# Designing a nanobody against a Salmonella integrase

Our target was an integrase/recombinase from *Salmonella enterica*.

Target sequence: MKANPAKGVSAPKAPRHLPKNIDVDDVNRLLDIDLNDPLAVRDRAMLEVMYGAGLRLSELVGLDIKHLDLDTGEVWVMGKGSKERRLPIGRNAVTWIEHWLDLRGLFASDEEALFLSKLGKRIFRA

Starting nanobody, numbered sequentially along the chain: QVQLVESGGGSVQAGGSLRLSCAASGNTFSIYTIGWFRQAPGKEREGVAALRLRHRIPYYADSVKGRFTVSLDNAKNTVYLQMNSLKPEDTALYYCAASPRNSFTLYLDPDFYAYWGQGTQVTVSA

Predicted structure:
């Protein structure tokens, strides 16, 4: 039962001697399968951004497409006093955002939120 | 080395439509975004619309939302600006521009763009 510790996120490449016997082929297969499931791709991108930039969930949910600077690997987040902060997100997050943006149009075409629910609205809206 | 050629400008009466074309050639693999700008006599150049090519994500200045539409024809390496419900204040020299930067945060900023066309005139009479 020693699966990867986070949904949609690959575990570190530490060696394993567990009964589950997770190997390189299994990790590669998980990465490939994630590209065919739009919500899994979304969830992976969300996790990479949240951990990469150290975001609170409310900040992650509040991201719009216009907050992305994938050239520098940063996101703009609204801080205290309505002051924007530019936070690094890392290469993995950029990769998974690109994958998500390839699929995002299946859910909405004119929504500004970066991360959408399956109903095409800002994720986690009540 | 990217060359951009605008076409489709002309004169129309208010309420009319025009479609501008921006044909790109050269090293187009390096281009993430095509933007449209305009400059009226005695005024500063202003961003009108932009299209993130890979994801087909458009952005529009508030003054043209709902009237202008940007689109891509991949087979022709051409971005179109469909301009409907034209007003005399839309009269300007229109430029397309291309950016090798992978960002959404600056897409109506002229400094974001590295390559520029020579412009095509649009004149809207009352």
């Amino acid at each position: 039962m020693k699966a990867n510790p986070a949904k949609g996120v690959s575990a570190p490449k530490a060696p394993r001697h567990l009964p589950k016997n997770i190997d390189v082929d299994d990790v590669n297969r998980l990465l490939d399968i994630d590209l065919n499931d739009p919500l899994a791709v979304r969830d992976r991108a969300m996790l990479e951004v949240m951990y990469g930039a150290g975001l609170r969930l409310s900040e992650l949910v509040g991201l719009d497409i216009k907050h992305l600077d994938l050239d520098t690997g940063e996101v703009w987040v609204m801080g205290k006093g309505s002051k924007e902060r530019r936070l690094p997100i890392g290469r993995n997050a950029v990769t998974w955002i690109e994958h998500w943006l390839d699929l995002r149009g299946l859910f909405a075409s004119d929504e500004e939120a970066l991360f959408l629910s399956k109903l095409g609205k800002r994720i986690f809206r009540a | 080395q990217v060359q951009l050629v605008e076409s489709g400008g002309g004169s129309v009466q208010a309420g009319g439509s025009l479609r501008l074309s921006c044909a790109a050639s050269g090293n187009t693999f390096s281009i993430y975004t095509i933007g449209w700008f305009r400059q009226a006599p005695g005024k500063e150049r202003e961003g009108v619309a932009a299209l993130r090519l890979r994801h087909r994500i458009p952005y529009y200045a508030d003054s043209v939302k709902g009237r202008f539409t940007v689109s891509l024809d991949n087979a022709k390496n051409t971005v179109y600006l469909q301009m409907n419900s034209l007003k005399p204040e839309d009269t300007a020299l229109y430029y397309c521009a291309a950016s090798p930067r992978n960002s959404f945060t600056l897409y109506l900023d002229p400094d974001f763009y590295a390559y520029w066309g020579q412009g095509t005139q649009v004149t809207v009479s009352a």

Every structure and binding effect here was inferred by computation, and none was observed experimentally.

## CDR3 and the target's 67–71 stretch

Let's begin with N102M/T105A. The nanobody's N102 made backbone hydrogen bonds with target L70 and D71 and also hydrogen-bonded to E98, while its T105 rested on target H67, L68 and W76. This mutant was a poorer predicted binder than the start, with no reliable pose. Methionine lacks the amide and alanine offers less surface, so either could have been responsible.

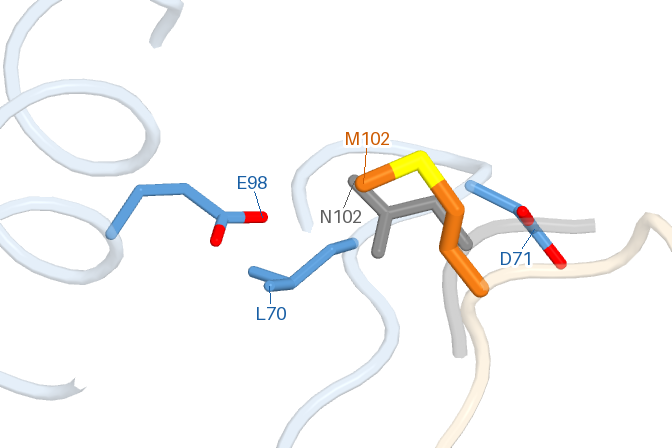
N102M beside target L70, D71 and E98, with the old side chain gray, the new one orange and target residues blue. Here and below, any dashes link polar atoms that lie close in one sampled model; the text follows the consensus of the predictions, so the two can differ.

Next came F29S/T105I, pairing a CDR1 residue that had no stable target contact with that same threonine. Predicted affinity increased, and this became the current lead. I105 kept the threonine's contacts and added target D69, although the nanobody's R101 lost its salt bridge to target D71. Isoleucine keeps threonine's branching but is larger and nonpolar, which plausibly suited target L68 and W76. Still, F29S may have contributed.

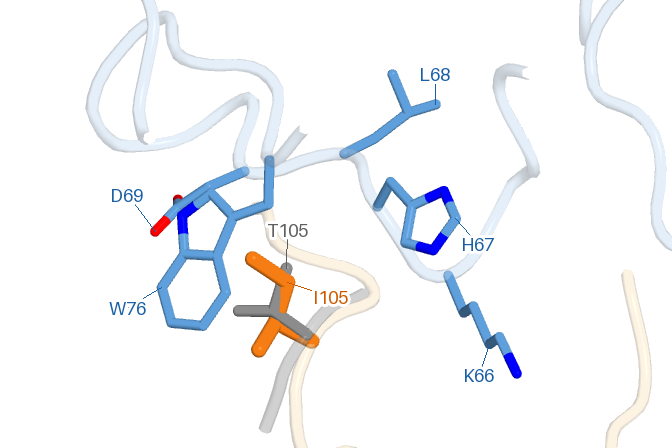
T105I among target H67, L68, D69 and W76.

## CDR2, CDR3 and the helix carrying target E98

In R52K/Y59F/S103D, the old arginine formed a salt bridge with target E98, the tyrosine had no lasting contact, and the serine lay against target D69. The mutant was far inferior by the score and could not be placed with confidence. An aspartate beside target D69 suggests charge repulsion, though that mutation was never tested alone.

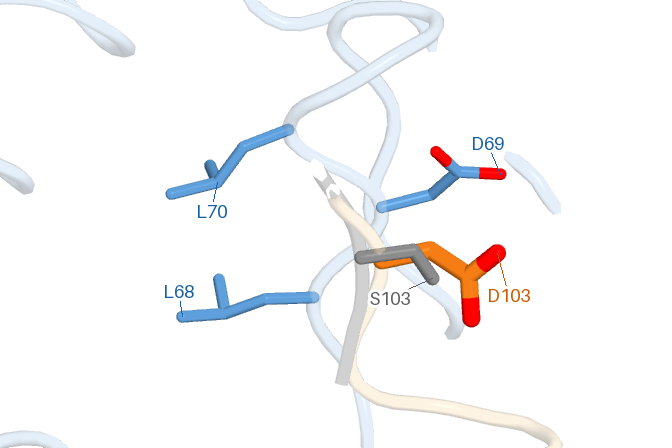
S103D near target L68, D69 and L70.

R52Y/I57K/F104N changed that arginine again, along with I57, which touched target I65, and F104, which nestled against target I65, L68 and L101 and shared a backbone hydrogen bond with L68. Predicted affinity decreased sharply, and no dependable pose emerged. A charge and an amide were probably poor partners for that hydrophobic patch.

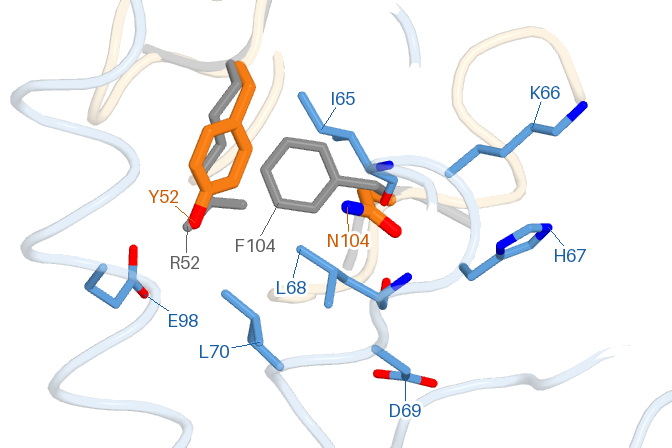
F104N and R52Y overlaid on the earlier design's pose, near target I65, L68 and E98.

What about H55F/F104E? Alongside the same phenylalanine, it replaced H55, which hydrogen-bonded to target E98 and D102 and leaned on L101. The pair was predicted to destabilize the complex greatly, leaving its geometry uncertain. Phenylalanine cannot make histidine's side-chain hydrogen bonds, and burying glutamate among hydrophobic residues was likely costly.

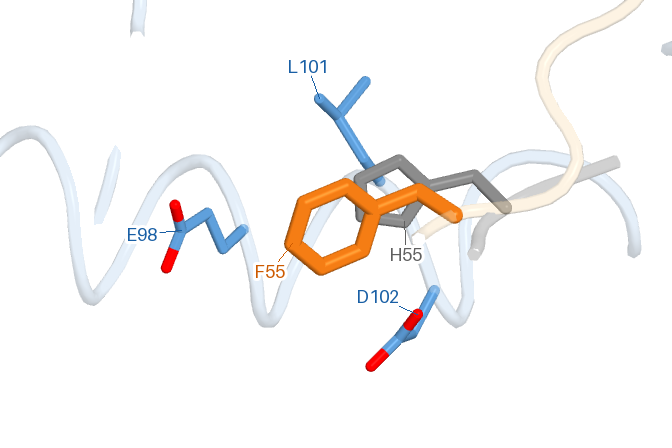
H55F beside target E98, L101 and D102.

R54Q/N102K altered two partners of target E98: R54, which formed salt bridges with both it and target D102, and N102, which also held the target's L70–D71 backbone. This was a poorer predicted binder than the current lead, without a trustworthy pose. Lysine apparently could not make up for the lost arginine and short amide, even near acidic residues.

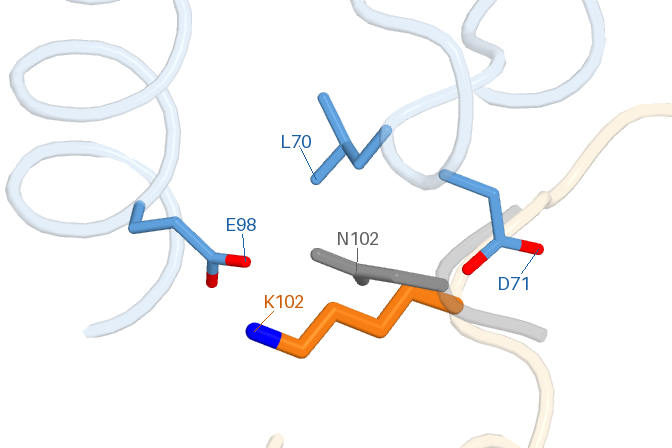
N102K near target L70, D71 and E98.

With R54Y/F104Y, tyrosines replaced both that doubly bridged arginine and the phenylalanine on the hydrophobic patch. By the score, the result was far inferior. Its pose was unresolved, but removing the positive charge and bringing a hydroxyl into nonpolar surroundings were both plausible costs.

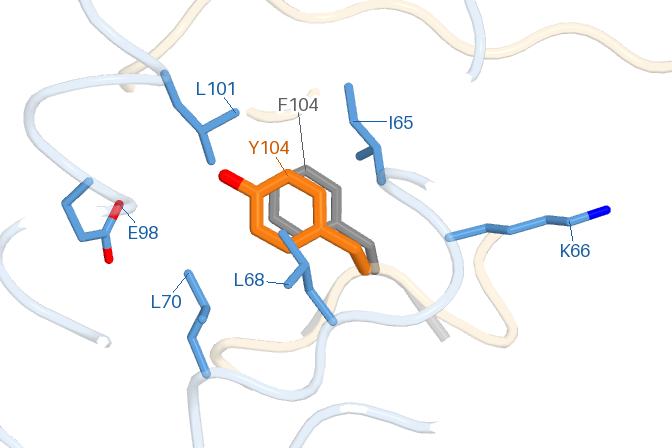
F104Y overlaid on the earlier design's pose, among target I65, L68, L70 and L101.

## Around target I65 and W76

In R101L/I105R, the outgoing arginine only grazed target D69 and D71, whereas the isoleucine sat against target H67, L68, D69 and W76. Predicted affinity decreased, and no clear binding mode was found. Perhaps a long, charged side chain fitted less neatly than isoleucine, or leucine gave up a loose attraction to the acidic loop.

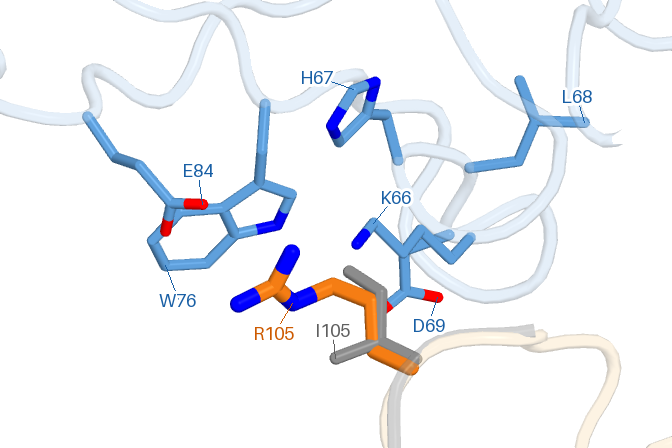
I105R near target H67, L68, W76 and E84.

Y59F/F112P changed one residue in CDR2 and one in CDR3, neither in regular contact with the target. The mutant was a better predicted binder and became the current lead. F59 now met target I65, the nanobody's F104 and Y107 reached target K66, and R54 added packing against target E98. Meanwhile, R52 lost its salt bridge and H55 its hydrogen bond to target D102. Dropping the hydroxyl may have favored hydrophobic contact, while proline may have adjusted CDR3.

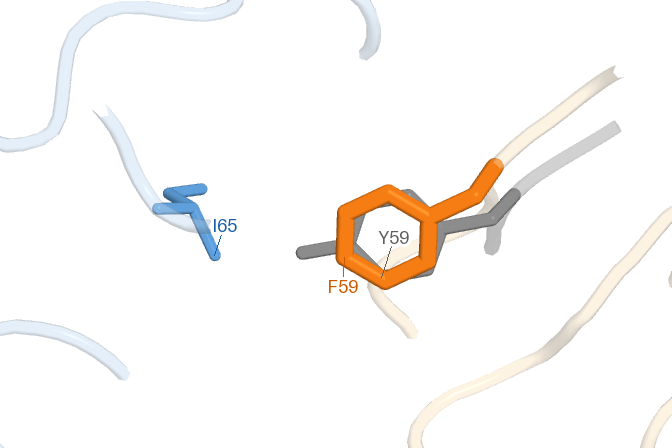
Y59F beside target I65.

From there, I57N/F104W replaced two neighbors of target I65, with F104 also touching target K66, L68 and L101. Predicted affinity fell steeply, and the nanobody had no convincing placement. Tryptophan may have been too bulky, or asparagine too polar, for this patch.

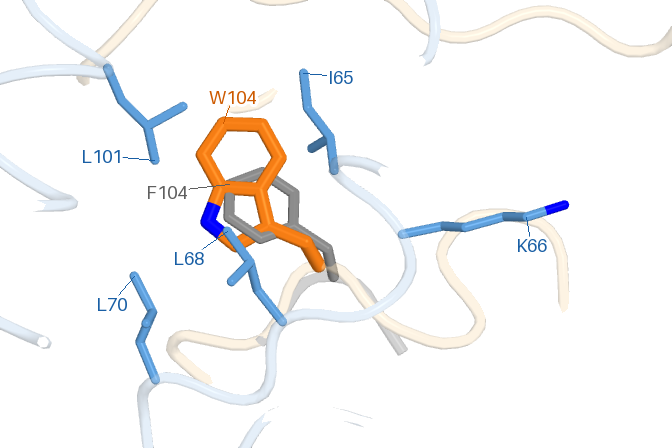
F104W among target I65, K66, L68 and L101.

Then came R101N/I105W. In the current lead, R101 formed a salt bridge with target D69, and I105 still lay against target H67, L68, D69 and W76. This was a much poorer predicted binder, with an uncertain pose. Lost charge pairing and crowding by the large indole ring could each explain that.

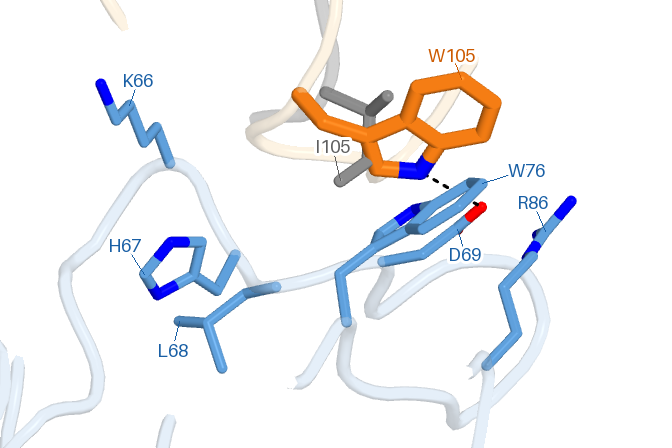
I105W near target H67, D69, W76 and R86.

F59Y/I105S restored the hydroxyl on the ring touching target I65 and shortened the isoleucine beside target W76. Together they were predicted to destabilize the complex severely, and no reliable pose remained. Earlier leads had tolerated Y59, so suspicion fell mainly on the hydrophobic surface lost at 105.

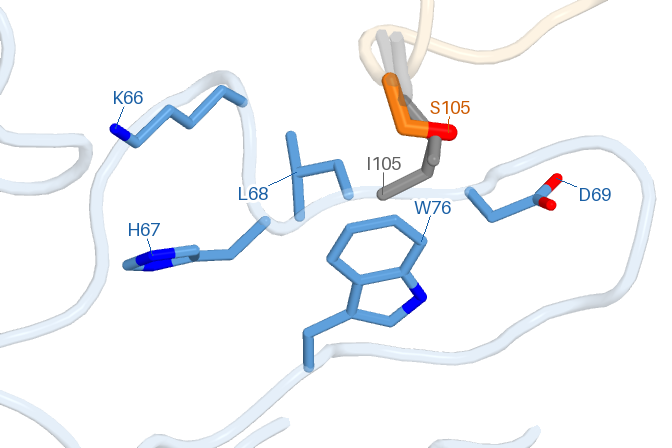
I105S among target H67, L68, D69 and W76.

Now consider N102S/F104M, which changed both residues that paired backbones with the target loop, N102 with target L70 and D71, and F104 with target L68. It proved far inferior by the score, with no settled pose. The replacements stayed polar and hydrophobic respectively, which suggests that length and shape mattered at one or both positions.

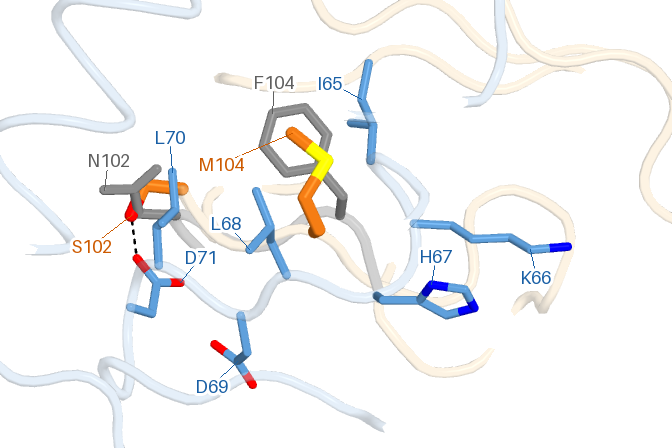
F104M and N102S alongside target I65, L68, L70 and D71.

In P58S/L106R, the proline only brushed target S109 and the leucine had no consistent contact. Predicted affinity increased, making this the current lead. Neither new residue engaged the target steadily, although the nanobody's R52 regained its salt bridge with target E98. Contacts at the mutated positions did not explain the gain.

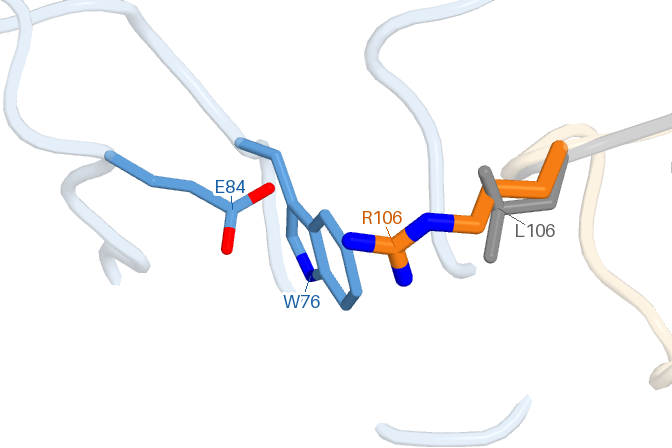
L106R near target W76 and E84.

S29I/F59W/I105L combined a noncontacting CDR1 position, the ring on target I65, and the isoleucine on target H67, L68, D69 and W76. The mutant was inferior by the score. W59 and L105 retained the same partners and I29 gained none, but the nanobody's R101 lost a salt bridge to target D71. Altered side-chain shapes may have nudged the loop.

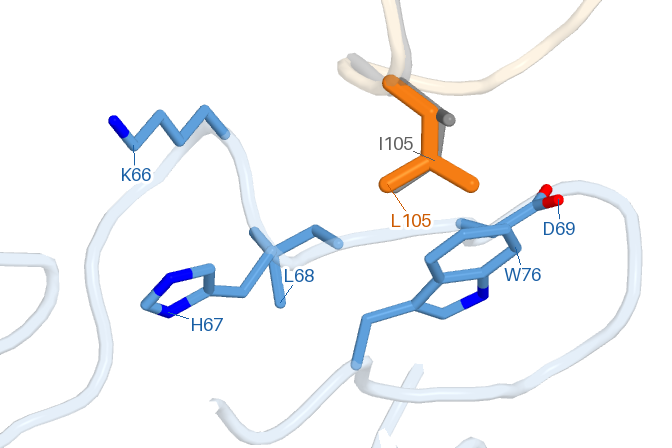
I105L among target H67, L68, D69 and W76.

I57Y/I105R exchanged two isoleucines, the one on target I65 and the one beside target W76. The combination was predicted to destabilize the complex. Y57 added contacts with target L101 and R104, including a hydrogen bond to the L101 backbone. R105 formed a salt bridge with target E84 but let go of L68 and D69, and the nanobody's Y107 left target K66. The new contacts seemingly did not repay the lost packing.

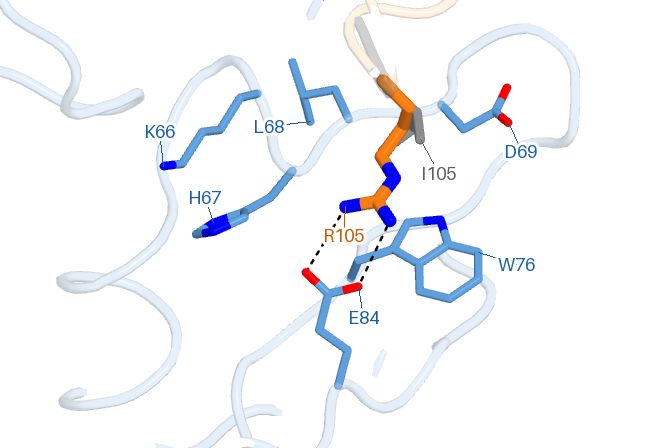
I105R beside target H67, L68, D69, W76 and E84.

## Position 103 and the target loop

T28V/R52H/S103T changed a CDR1 threonine without a steady partner, the arginine bridging to target E98, and the serine against target D69. This mutant was superior by the score and became the current lead. T103 kept the D69 contact and added a hydrogen bond to the backbone of target L68. V28 and H52 made no stable contacts, and H55 shifted its packing from target D102 to E98. Threonine's branching may have oriented its hydroxyl usefully, though the three mutations were not separated.

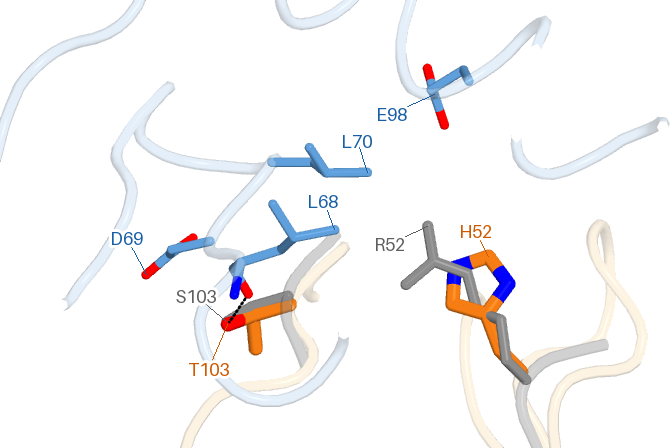
S103T and R52H near target L68, D69, L70 and E98.

T103S/I105P replaced that hydrogen-bonding threonine and the isoleucine spanning target H67, L68, D69 and W76. Predicted affinity decreased greatly. S103 still touched target D69 but lacked the hydrogen bond, and P105 merely skimmed target K66. Because earlier leads had carried S103, proline's lost packing and constrained backbone were the likelier cause.

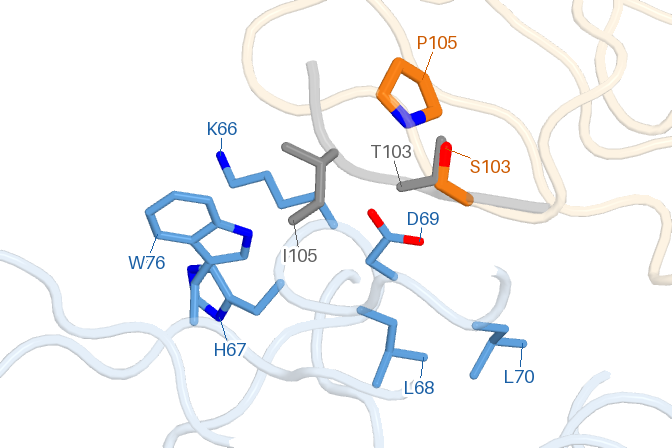
I105P and T103S beside target K66, L68, D69 and W76.

## The interface as a whole

The best design was the lead produced by T28V/R52H/S103T, which also carried F29S, P58S, Y59F, T105I, L106R and F112P. It was a far better predicted binder than the start, with a confidently modelled interface in which R106 now touched target W76.

Final sequence: QVQLVESGGGSVQAGGSLRLSCAASGNVSSIYTIGWFRQAPGKEREGVAALHLRHRISFYADSVKGRFTVSLDNAKNTVYLQMNSLKPEDTALYYCAASPRNTFIRYLDPDPYAYWGQGTQVTVSA

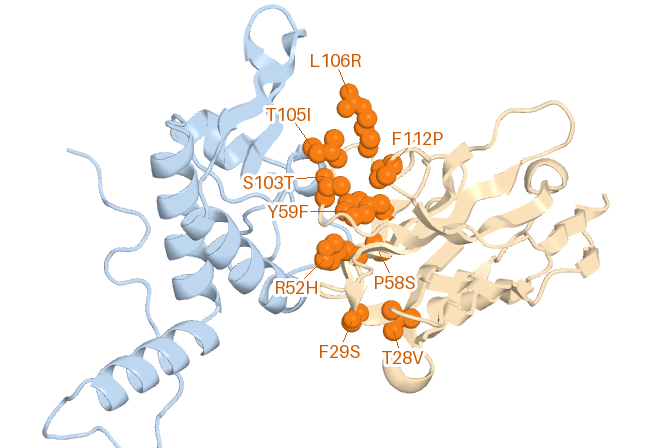
The final complex, with the target pale blue, the nanobody pale orange and side chains that differ from the start as orange spheres.

So what did this target want? In CDR3, the predictions favored a short amide at N102 and a plain aromatic ring at F104, both pairing backbones with the target loop. They also favored a branched hydroxyl residue at T103, a compact, branched hydrophobe at I105, and a positive R101 near target D69. In CDR2, they favored positive R54 and hydrogen-bonding H55 facing target E98 and D102, with nonpolar I57 and F59 covering target I65. The R52 salt bridge appeared dispensable.

The predictions disfavored every mutant that replaced the nanobody's F104 or N102, put aspartate at 103, or exchanged I57 or I105, even when leucine stood in at 105. Those mutations always came in combinations, so each preference remained an inference, but the pattern favored closely fitted hydrophobic side chains bordered by polar partners for the target's acidic residues.